Mutating a minibinder against a ribonuclease P protein

A helical tyrosine marks the site studied here on the ribonuclease P protein component from Acidobacteriota. Beside it lies a β-sheet, and around it are many arginines and lysines. The binder is a helical miniprotein of 87 residues. All structures and binding outcomes in this document are computed, and none is measured.

Target sequence: MRHTLRPHERVRRRPEFLQAYEQGRKHHARFMTMFARECSLPAARLGVSATRKFGPAVVRNRAKRRARELFRHHKPMPGVDLVIIPRRGFDTVAFQELVTDFLSALRRLRVRVVANEGMAT

Starting binder: MKLSKKAKKVLKKLSPKEYKLFIKNVKKYAKKKGISVEDAMEIILERGGQNDDDRIDFVASRASEEAQTLFYRIWFALNKDDIDYDE

Structure prediction before any mutation:
Amino acid sequence: MRHTLRPHERVRRRPEFLQAYEQGRKHHARFMTMFARECSLPAARLGVSATRKFGPAVVRNRAKRRARELFRHHKPMPGVDLVIIPRRGFDTVAFQELVTDFLSALRRLRVRVVANEGMAT
Amino acid sequence: MKLSKKAKKVLKKLSPKEYKLFIKNVKKYAKKKGISVEDAMEIILERGGQNDDDRIDFVASRASEEAQTLFYRIWFALNKDDIDYDE
Repeated sequence: MRHTLRPHERVRRRPEFLQAYEQGRKHHARFMTMFARECSLPAARLGVSATRKFGPAVVRNRAKRRARELFRHHKPMPGVDLVIIPRRGFDTVAFQELVTDFLSALRRLRVRVVANEGMAT
Repeated sequence: MKLSKKAKKVLKKLSPKEYKLFIKNVKKYAKKKGISVEDAMEIILERGGQNDDDRIDFVASRASEEAQTLFYRIWFALNKDDIDYDE
């Protein structure tokens, strides 16, 4: 049960994923495509769009776990829905490479990160 | 290789203007890859997944903002039943 997100931290419904794709700012990073849509919710939320074309279930589950870990360690400020489409390597590259890619994408999309424990400067 | 029923259905729902925008960008991809438009459509809509350059999000990244939005709507329509929604 480690590395799971609380329900209010998840983008769970198909219409909400579609809203992120249609209305969100987007960035094509090295290991992910990231969408950020501003919303009026009191929390930031994460959705992961891992399809069967990305890989078998074990690969998709690993990608989701790594995405949740990125989000927990580098939580966006409330009021944004963040949706990630994993690209090749998302499930396998060293986690620090994902962190670098994730933070760069957040910066490019002007998504601010909560200043809490472990924030590197 | 032929497009699936699902892909054909999704494309049929596009307005003439949307279809023209989609095809314009598929043609750019086909030219860059040195392949037919038919093969490009199959790669983009049906095959993807093993090569980042063959994924629809790679094609979308090289298009106008309007075209990118259209491409991700098409991608969602094709893949919405296959997305592993977070629990």

In the starting model, the binder's fifth helix lays Y72, W75 and F76 across the target's Y21 and the neighboring sheet, while its acidic C-terminal end reaches the target's R14, R52, K64 and R68. All mutations are in the binder. Each mutant is made from and compared with the template, the best design up to that point.

Where M41L and I83V are made, the binder's predicted affinity climbs. Position 41, in the third helix, has no lasting target contact as either residue. In the tail, valine keeps the isoleucine's contact with the target's S49, and the binder's K80 newly rests against the target's R14. A smaller side chain may seat the tail more easily, but the mutations are not tested separately. Both enter the template.

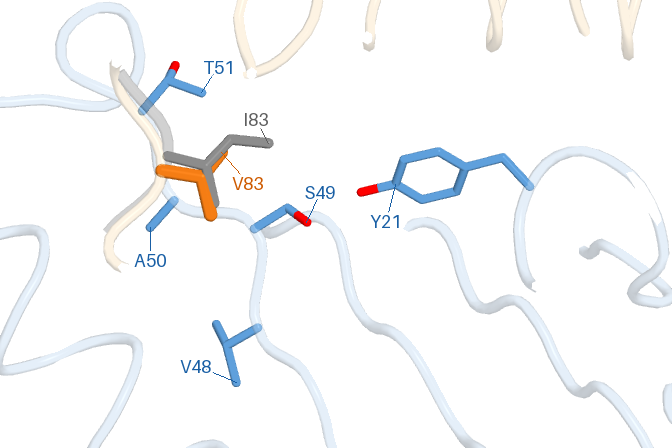
I83V beside the target's S49, A50 and T51, with the old side chain in gray, the new one in orange and target residues in blue. Each close-up shows one of several predicted models, with close polar atoms joined by dashes; a bond that most other predictions lack is treated as absent in the text.

The mutant with F76H and V83I is predicted to bind the target worse. Histidine meets the same target residues as phenylalanine, R14, L18 and Y21, and isoleucine still lies against the target's S49. The smaller, more polar ring may suit this largely nonpolar patch less well, although the reversal at position 83 could also contribute. The template is kept.

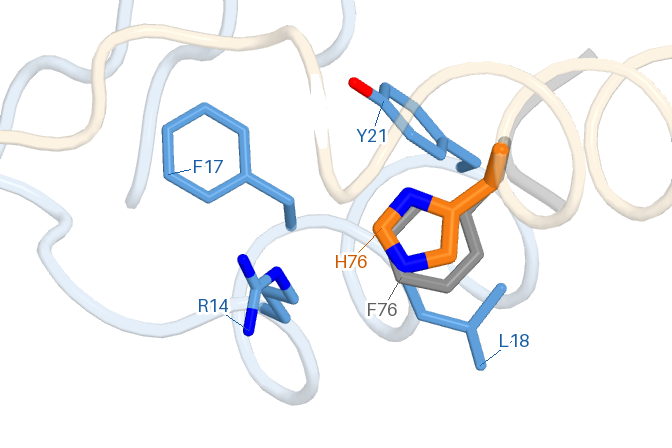
F76H with the target's R14, F17, L18 and Y21.

Combining T69L with W75F is likely a large setback. In the template, the binder's T69 touches the target's E22, and its W75 covers the target's Y21, S49, T51 and I85. The mutant cannot be placed reliably, so its contacts are unknown. Phenylalanine lacks a polar group to offer the serine and threonine, and leucine is an unpromising partner for a glutamate; either could matter. Neither is retained.

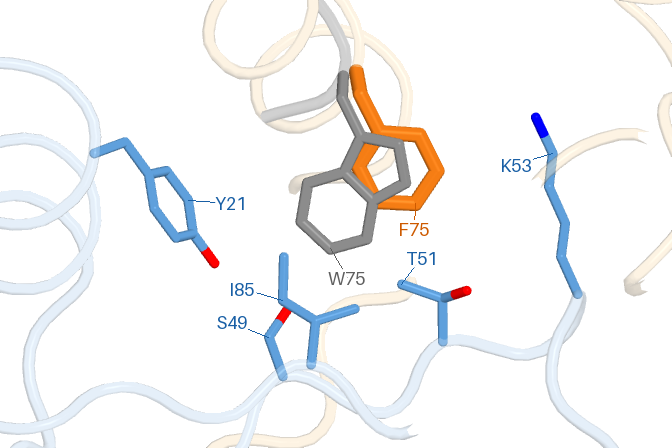
W75F with the target's Y21, S49, T51 and I85.

Relative to the template, Q50N with Y72H seems to strongly disfavor complex formation in the model. The binder's Q50, in a loop, hydrogen-bonds to the target's T51 and S49 backbone and lies against F54 and I85. The shorter asparagine only grazes the target's R88. Histidine at 72 stays against the target's K26 and F35 but loses I85 and the hydrogen bond to H28. Lost reach at both positions plausibly outweighs a new salt bridge from the binder's D52 to the target's R87, and the template stands.

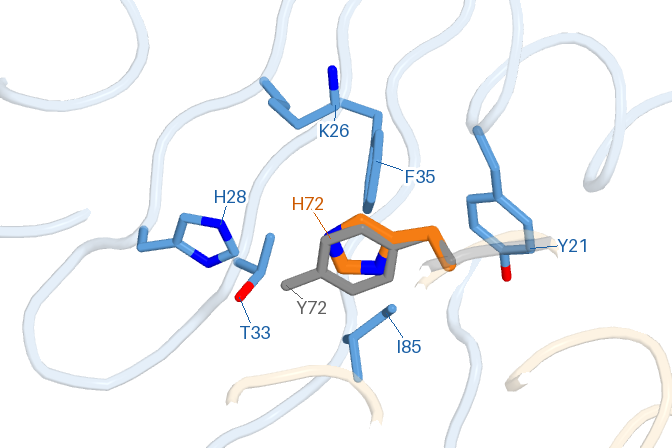
Y72H with the target's K26, H28, F35 and I85.

When N25L and F76Y are introduced, the modelled complex is tighter. Position 25, in the second helix, stays clear of the target. Tyrosine at 76 preserves the ring's contacts with the target's R14, L18 and Y21 and adds a hydrogen bond to the R14 backbone. The binder's N51 also gains a backbone hydrogen bond to the target's R88, while its K80 leaves R14. The added hydroxyl is an attractive explanation, though an indirect effect of N25L remains possible. Both are carried forward.

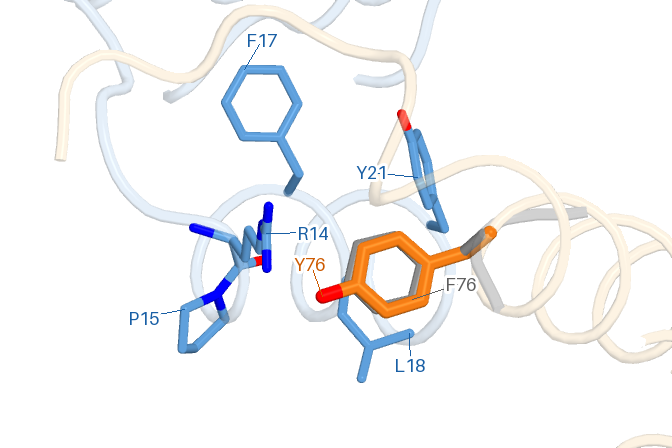
F76Y with the target's R14, P15, L18 and Y21.

Introducing L25D, I56L and V83I is expected to lower binding. Aspartate at 25 remains away from the target, and leucine at 56, in the fourth helix, merely brushes the target's R87. Isoleucine at 83 touches the target's T51 as well as S49. These contacts do not explain the decline, and the mutant is set aside.

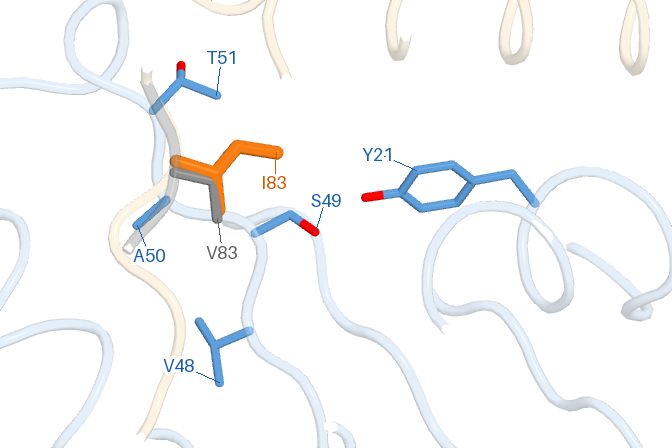
V83I with the target's S49, A50 and T51.

Where D53E and A60D are made in the fourth helix, predicted affinity slips. Glutamate keeps the aspartate's salt bridge to the target's R88, and position 60 remains at the fringe of the target's H28. Nearby, however, the binder's D57 loses its salt bridge to the target's R87, and its N51 loses hydrogen bonds with the target's F54 and R88. Added length or charge may shift this segment, even against a basic surface. The template is unchanged.

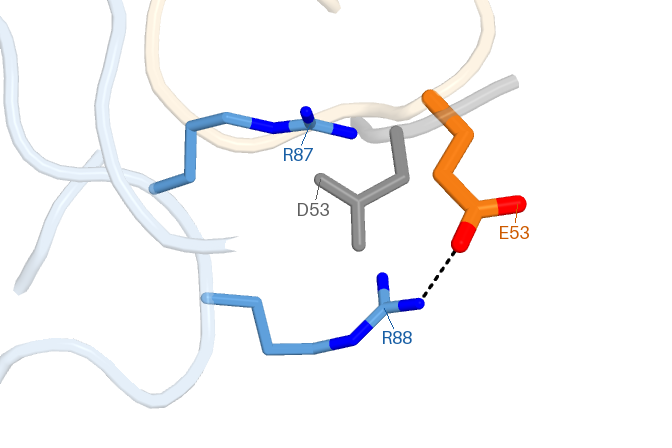
D53E with the target's R87 and R88.

The L45Q and Q50N mutant is predicted to bind far worse. Position 45, in the third helix, only skims the target's K53 as either residue. Asparagine at 50 gives up the glutamine's hydrogen bonds to the target's S49, T51 and P86, along with its packing against F54 and I85, and the binder's N51 loses its hold too. Q50N has now accompanied a large decline with different partners, suggesting that the loop needs glutamine's extra methylene. Both mutations are dropped.

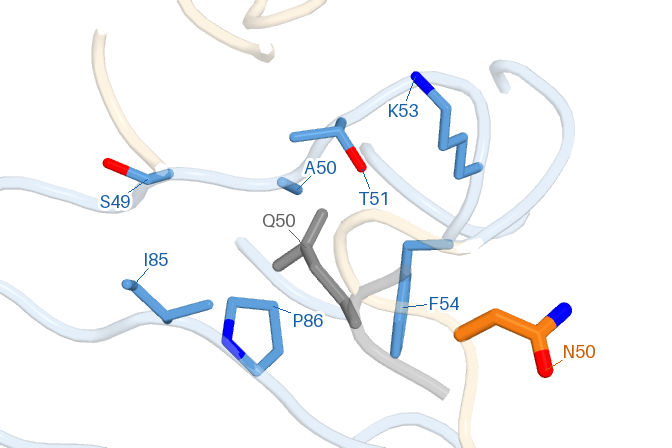
Q50N with the target's S49, T51, F54, I85 and P86.

Pairing N51W with V83W is likely a setback for modelled binding. The binder's N51 engages the target's F54 and R88, whereas tryptophan there finds no stable partner, and the adjacent Q50 loses hydrogen bonds to the target's T51 and P86. Tryptophan at 83 extends from the target's S49 to F17 and Y21, but that wider contact apparently does not compensate for the disturbed loop. Neither is adopted.

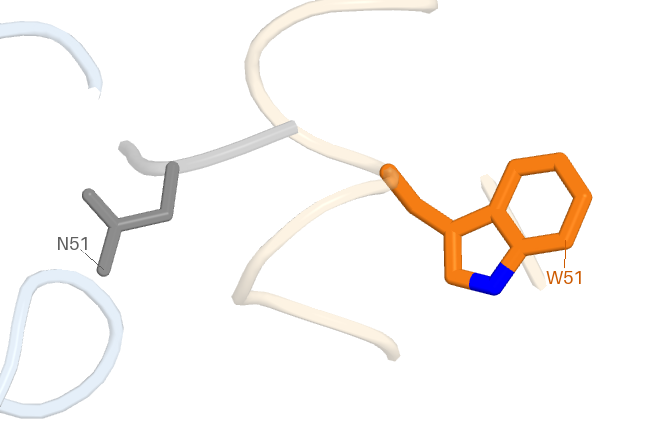
N51W, with the old binder laid onto the new pose and no target residue close enough to be drawn.

Relative to the template, D53A, E65D and Y72F together seem to disfavor the predicted complex. Alanine removes the salt bridge to the target's R88, while aspartate at 65 preserves the one to K26. Phenylalanine retains most of the tyrosine's packing but loses the target's Y21 and the hydrogen bond to H28. The binder's Q50 also changes partners. The missing carboxylate and hydroxyl are both plausible causes, and the template is kept.

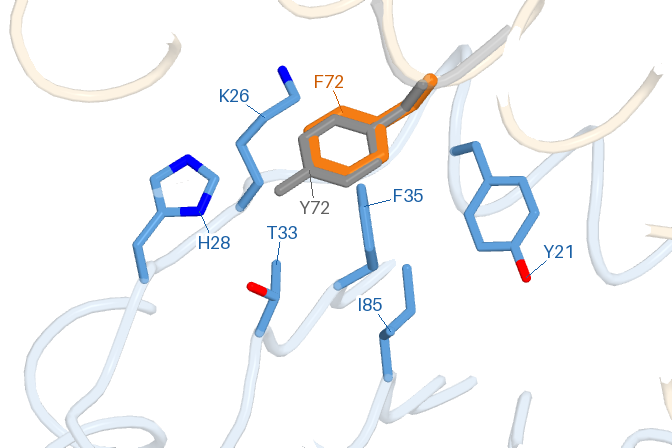
Y72F with the target's Y21, K26, H28, F35 and I85.

When R73L and V83L are introduced, the computed complex is much weaker. No dependable binding geometry emerges. Leucine at 73 cannot reproduce the arginine's salt bridge to the target's E22, an acidic residue in a mostly basic site. Leucine at 83 also changes the shape presented to the target's S49, so the cause is unresolved. Both are discarded.

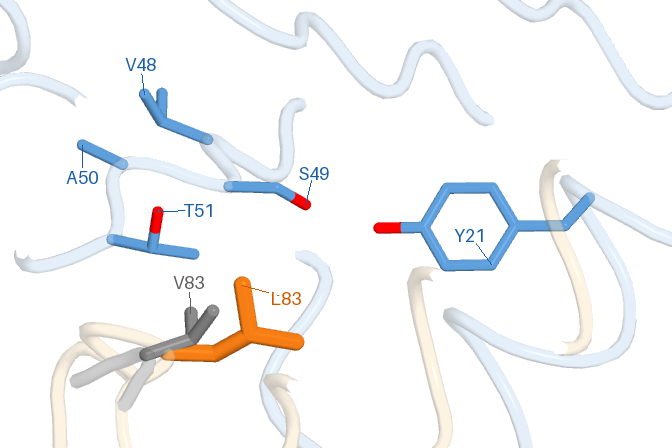
V83L with the target's Y21, S49 and T51.

Introducing D57S, Y72F and R73A is expected to lower binding sharply. The mutations remove the groups that form salt bridges to the target's R87 and E22 and the hydrogen bond to its H28, and the model settles on no trustworthy arrangement. Y72F accompanied a smaller decline earlier, which points toward the lost charges without singling out either. The template stands.

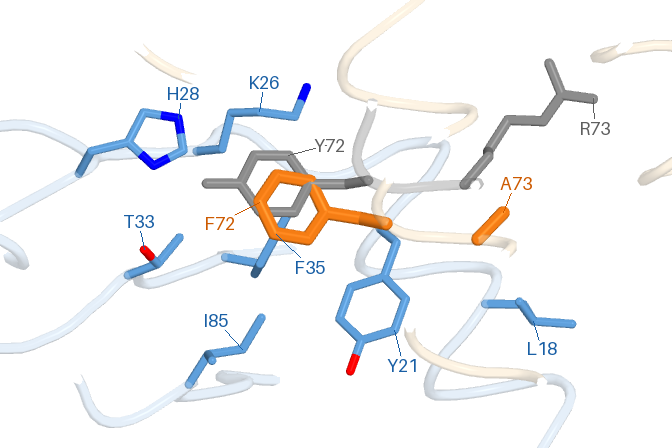
Y72F and R73A with the target's Y21, K26, H28 and F35.

Where Y72D, Y76I and D84W are made, predicted affinity falls steeply. The binder loses the rings that flank the target's Y21, along with the tail's salt bridge to the target's K64. Its position becomes too uncertain to assign contacts. A carboxylate facing the target's F35 and I85 would probably be costly, but any of these mutations could be responsible, and none is kept.

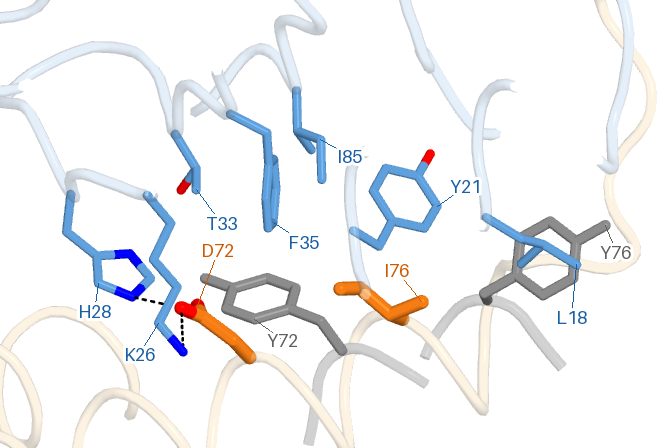
Y72D and Y76I with the target's L18, Y21, H28, F35 and I85.

The mutant with K24R, R62Y and W75Y is predicted to bind the target better. Positions 24 and 62, in the second and fourth helices, make no persistent target contact before or after. Tyrosine at 75 maintains the tryptophan's packing against the target's Y21, T51 and I85 and forms a hydrogen bond to S49. The binder's Q68 gains a hydrogen bond to the target's K26, and its Q50 switches to the target's D91 and F54 backbone. A hydroxyl-tipped ring appears to suit this partly polar surface, though its effect is not isolated. All three join the template.

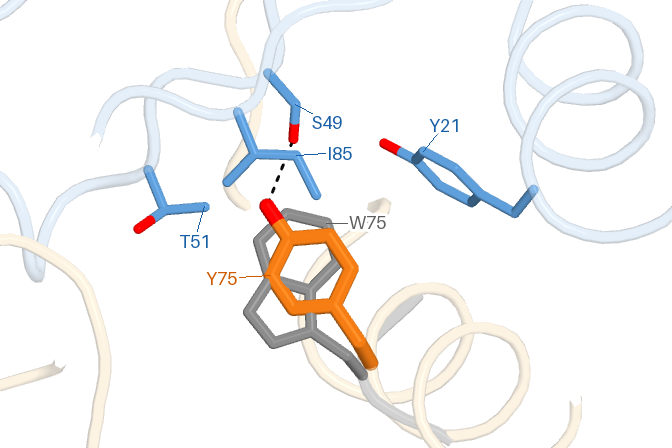
W75Y with the target's Y21, S49, T51 and I85.

Adding K80Y and D81Y at the end of the fifth helix is likely a setback in the model. Tyrosine at 80 lies against the target's R14 and makes a backbone hydrogen bond to it, where lysine hardly reached. Tyrosine at 81, however, forfeits the aspartate's salt bridge to that arginine, and the binder's D82 loses its hydrogen bond to the target's R52 backbone. Charge pairing may be worth more here than aromatic contact. The template is retained.

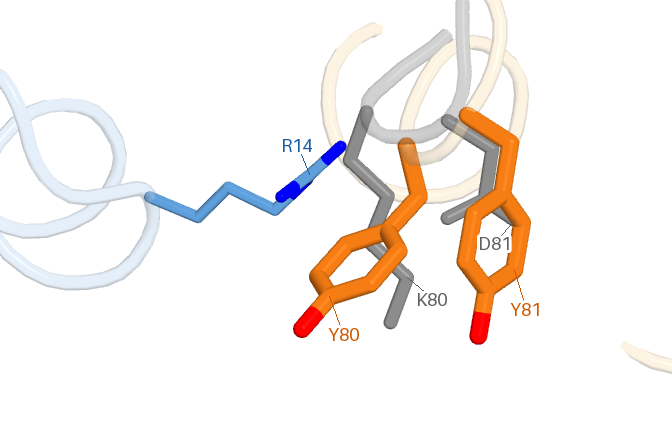
D81Y and K80Y with the target's R14.

Relative to the template, Q50L, Q68M and Y76N seem to strongly disfavor the computed complex. Leucine at 50 has no hydrogen-bonding side chain and disengages from the target's F54 and D91. Methionine at 68 touches the target's K26 and H28 but loses the hydrogen bond to K26. Asparagine at 76 still meets the target's R14, L18 and Y21, though with far less nonpolar surface than a ring. These losses may add up, and none of the mutations is carried forward.

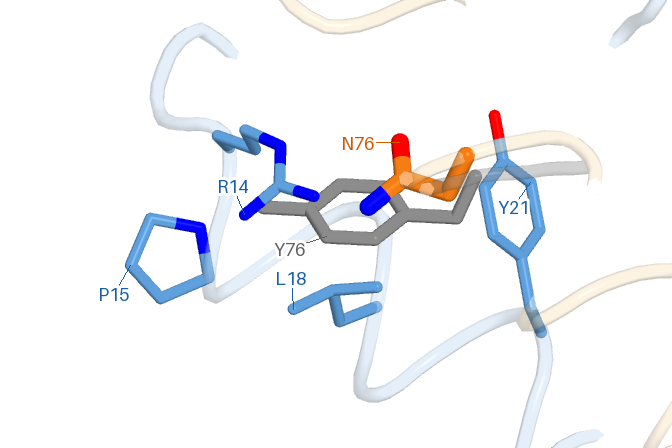
Y76N with the target's R14, L18 and Y21.

When I56L and Y75W are introduced, the predicted complex is much weaker. Leucine keeps the target's R87 but loses H28. Tryptophan restores the earlier packing without the hydrogen bond to the target's S49, and the hydrogen bonds that the binder's Q50 and Q68 gained alongside W75Y disappear. This supports a role for tyrosine at 75, although I56L also appeared in an earlier weaker mutant and may share responsibility. The template is kept.

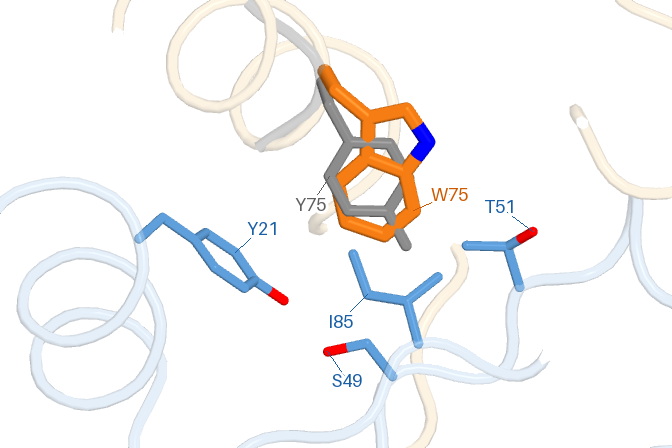
Y75W with the target's Y21, S49, T51 and I85.

The best design overall carries K24R, N25L, M41L, R62Y, W75Y, F76Y and I83V. It is predicted to bind far better than the starting design, and its interface is modelled with confidence.

Final binder: MKLSKKAKKVLKKLSPKEYKLFIRLVKKYAKKKGISVEDALEIILERGGQNDDDRIDFVASYASEEAQTLFYRIYYALNKDDVDYDE

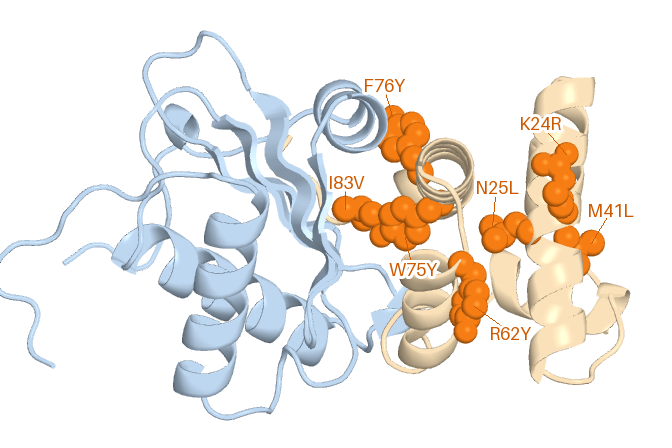
The whole final complex, with the target in pale blue, the binder in pale orange and side chains that differ from the start as orange spheres.

The predictions favor tyrosines at binder positions 72, 75 and 76, which surround the target's Y21 and hydrogen-bond to its H28, S49 and R14 backbone, respectively. They also favor a long polar side chain, glutamine, at binder position 50, asparagine at 51, isoleucine at 56 and a compact valine at 83.

Around this core, the favored binder matches the target's charges. Its D53 and D57 pair with the target's R88 and R87, its E65 with K26, and its D81, D82, D84 and D86 with R14, R52, R60, K64 and R10. The binder's R73 supplies the opposite charge for the target's E22. Because mutations were always made in groups, each preference is an inference. Taken together, the predictions argue against shrinking the central rings or removing their hydroxyls, shortening the side chain at 50 or making it nonpolar, and exchanging salt bridges for hydrophobic bulk.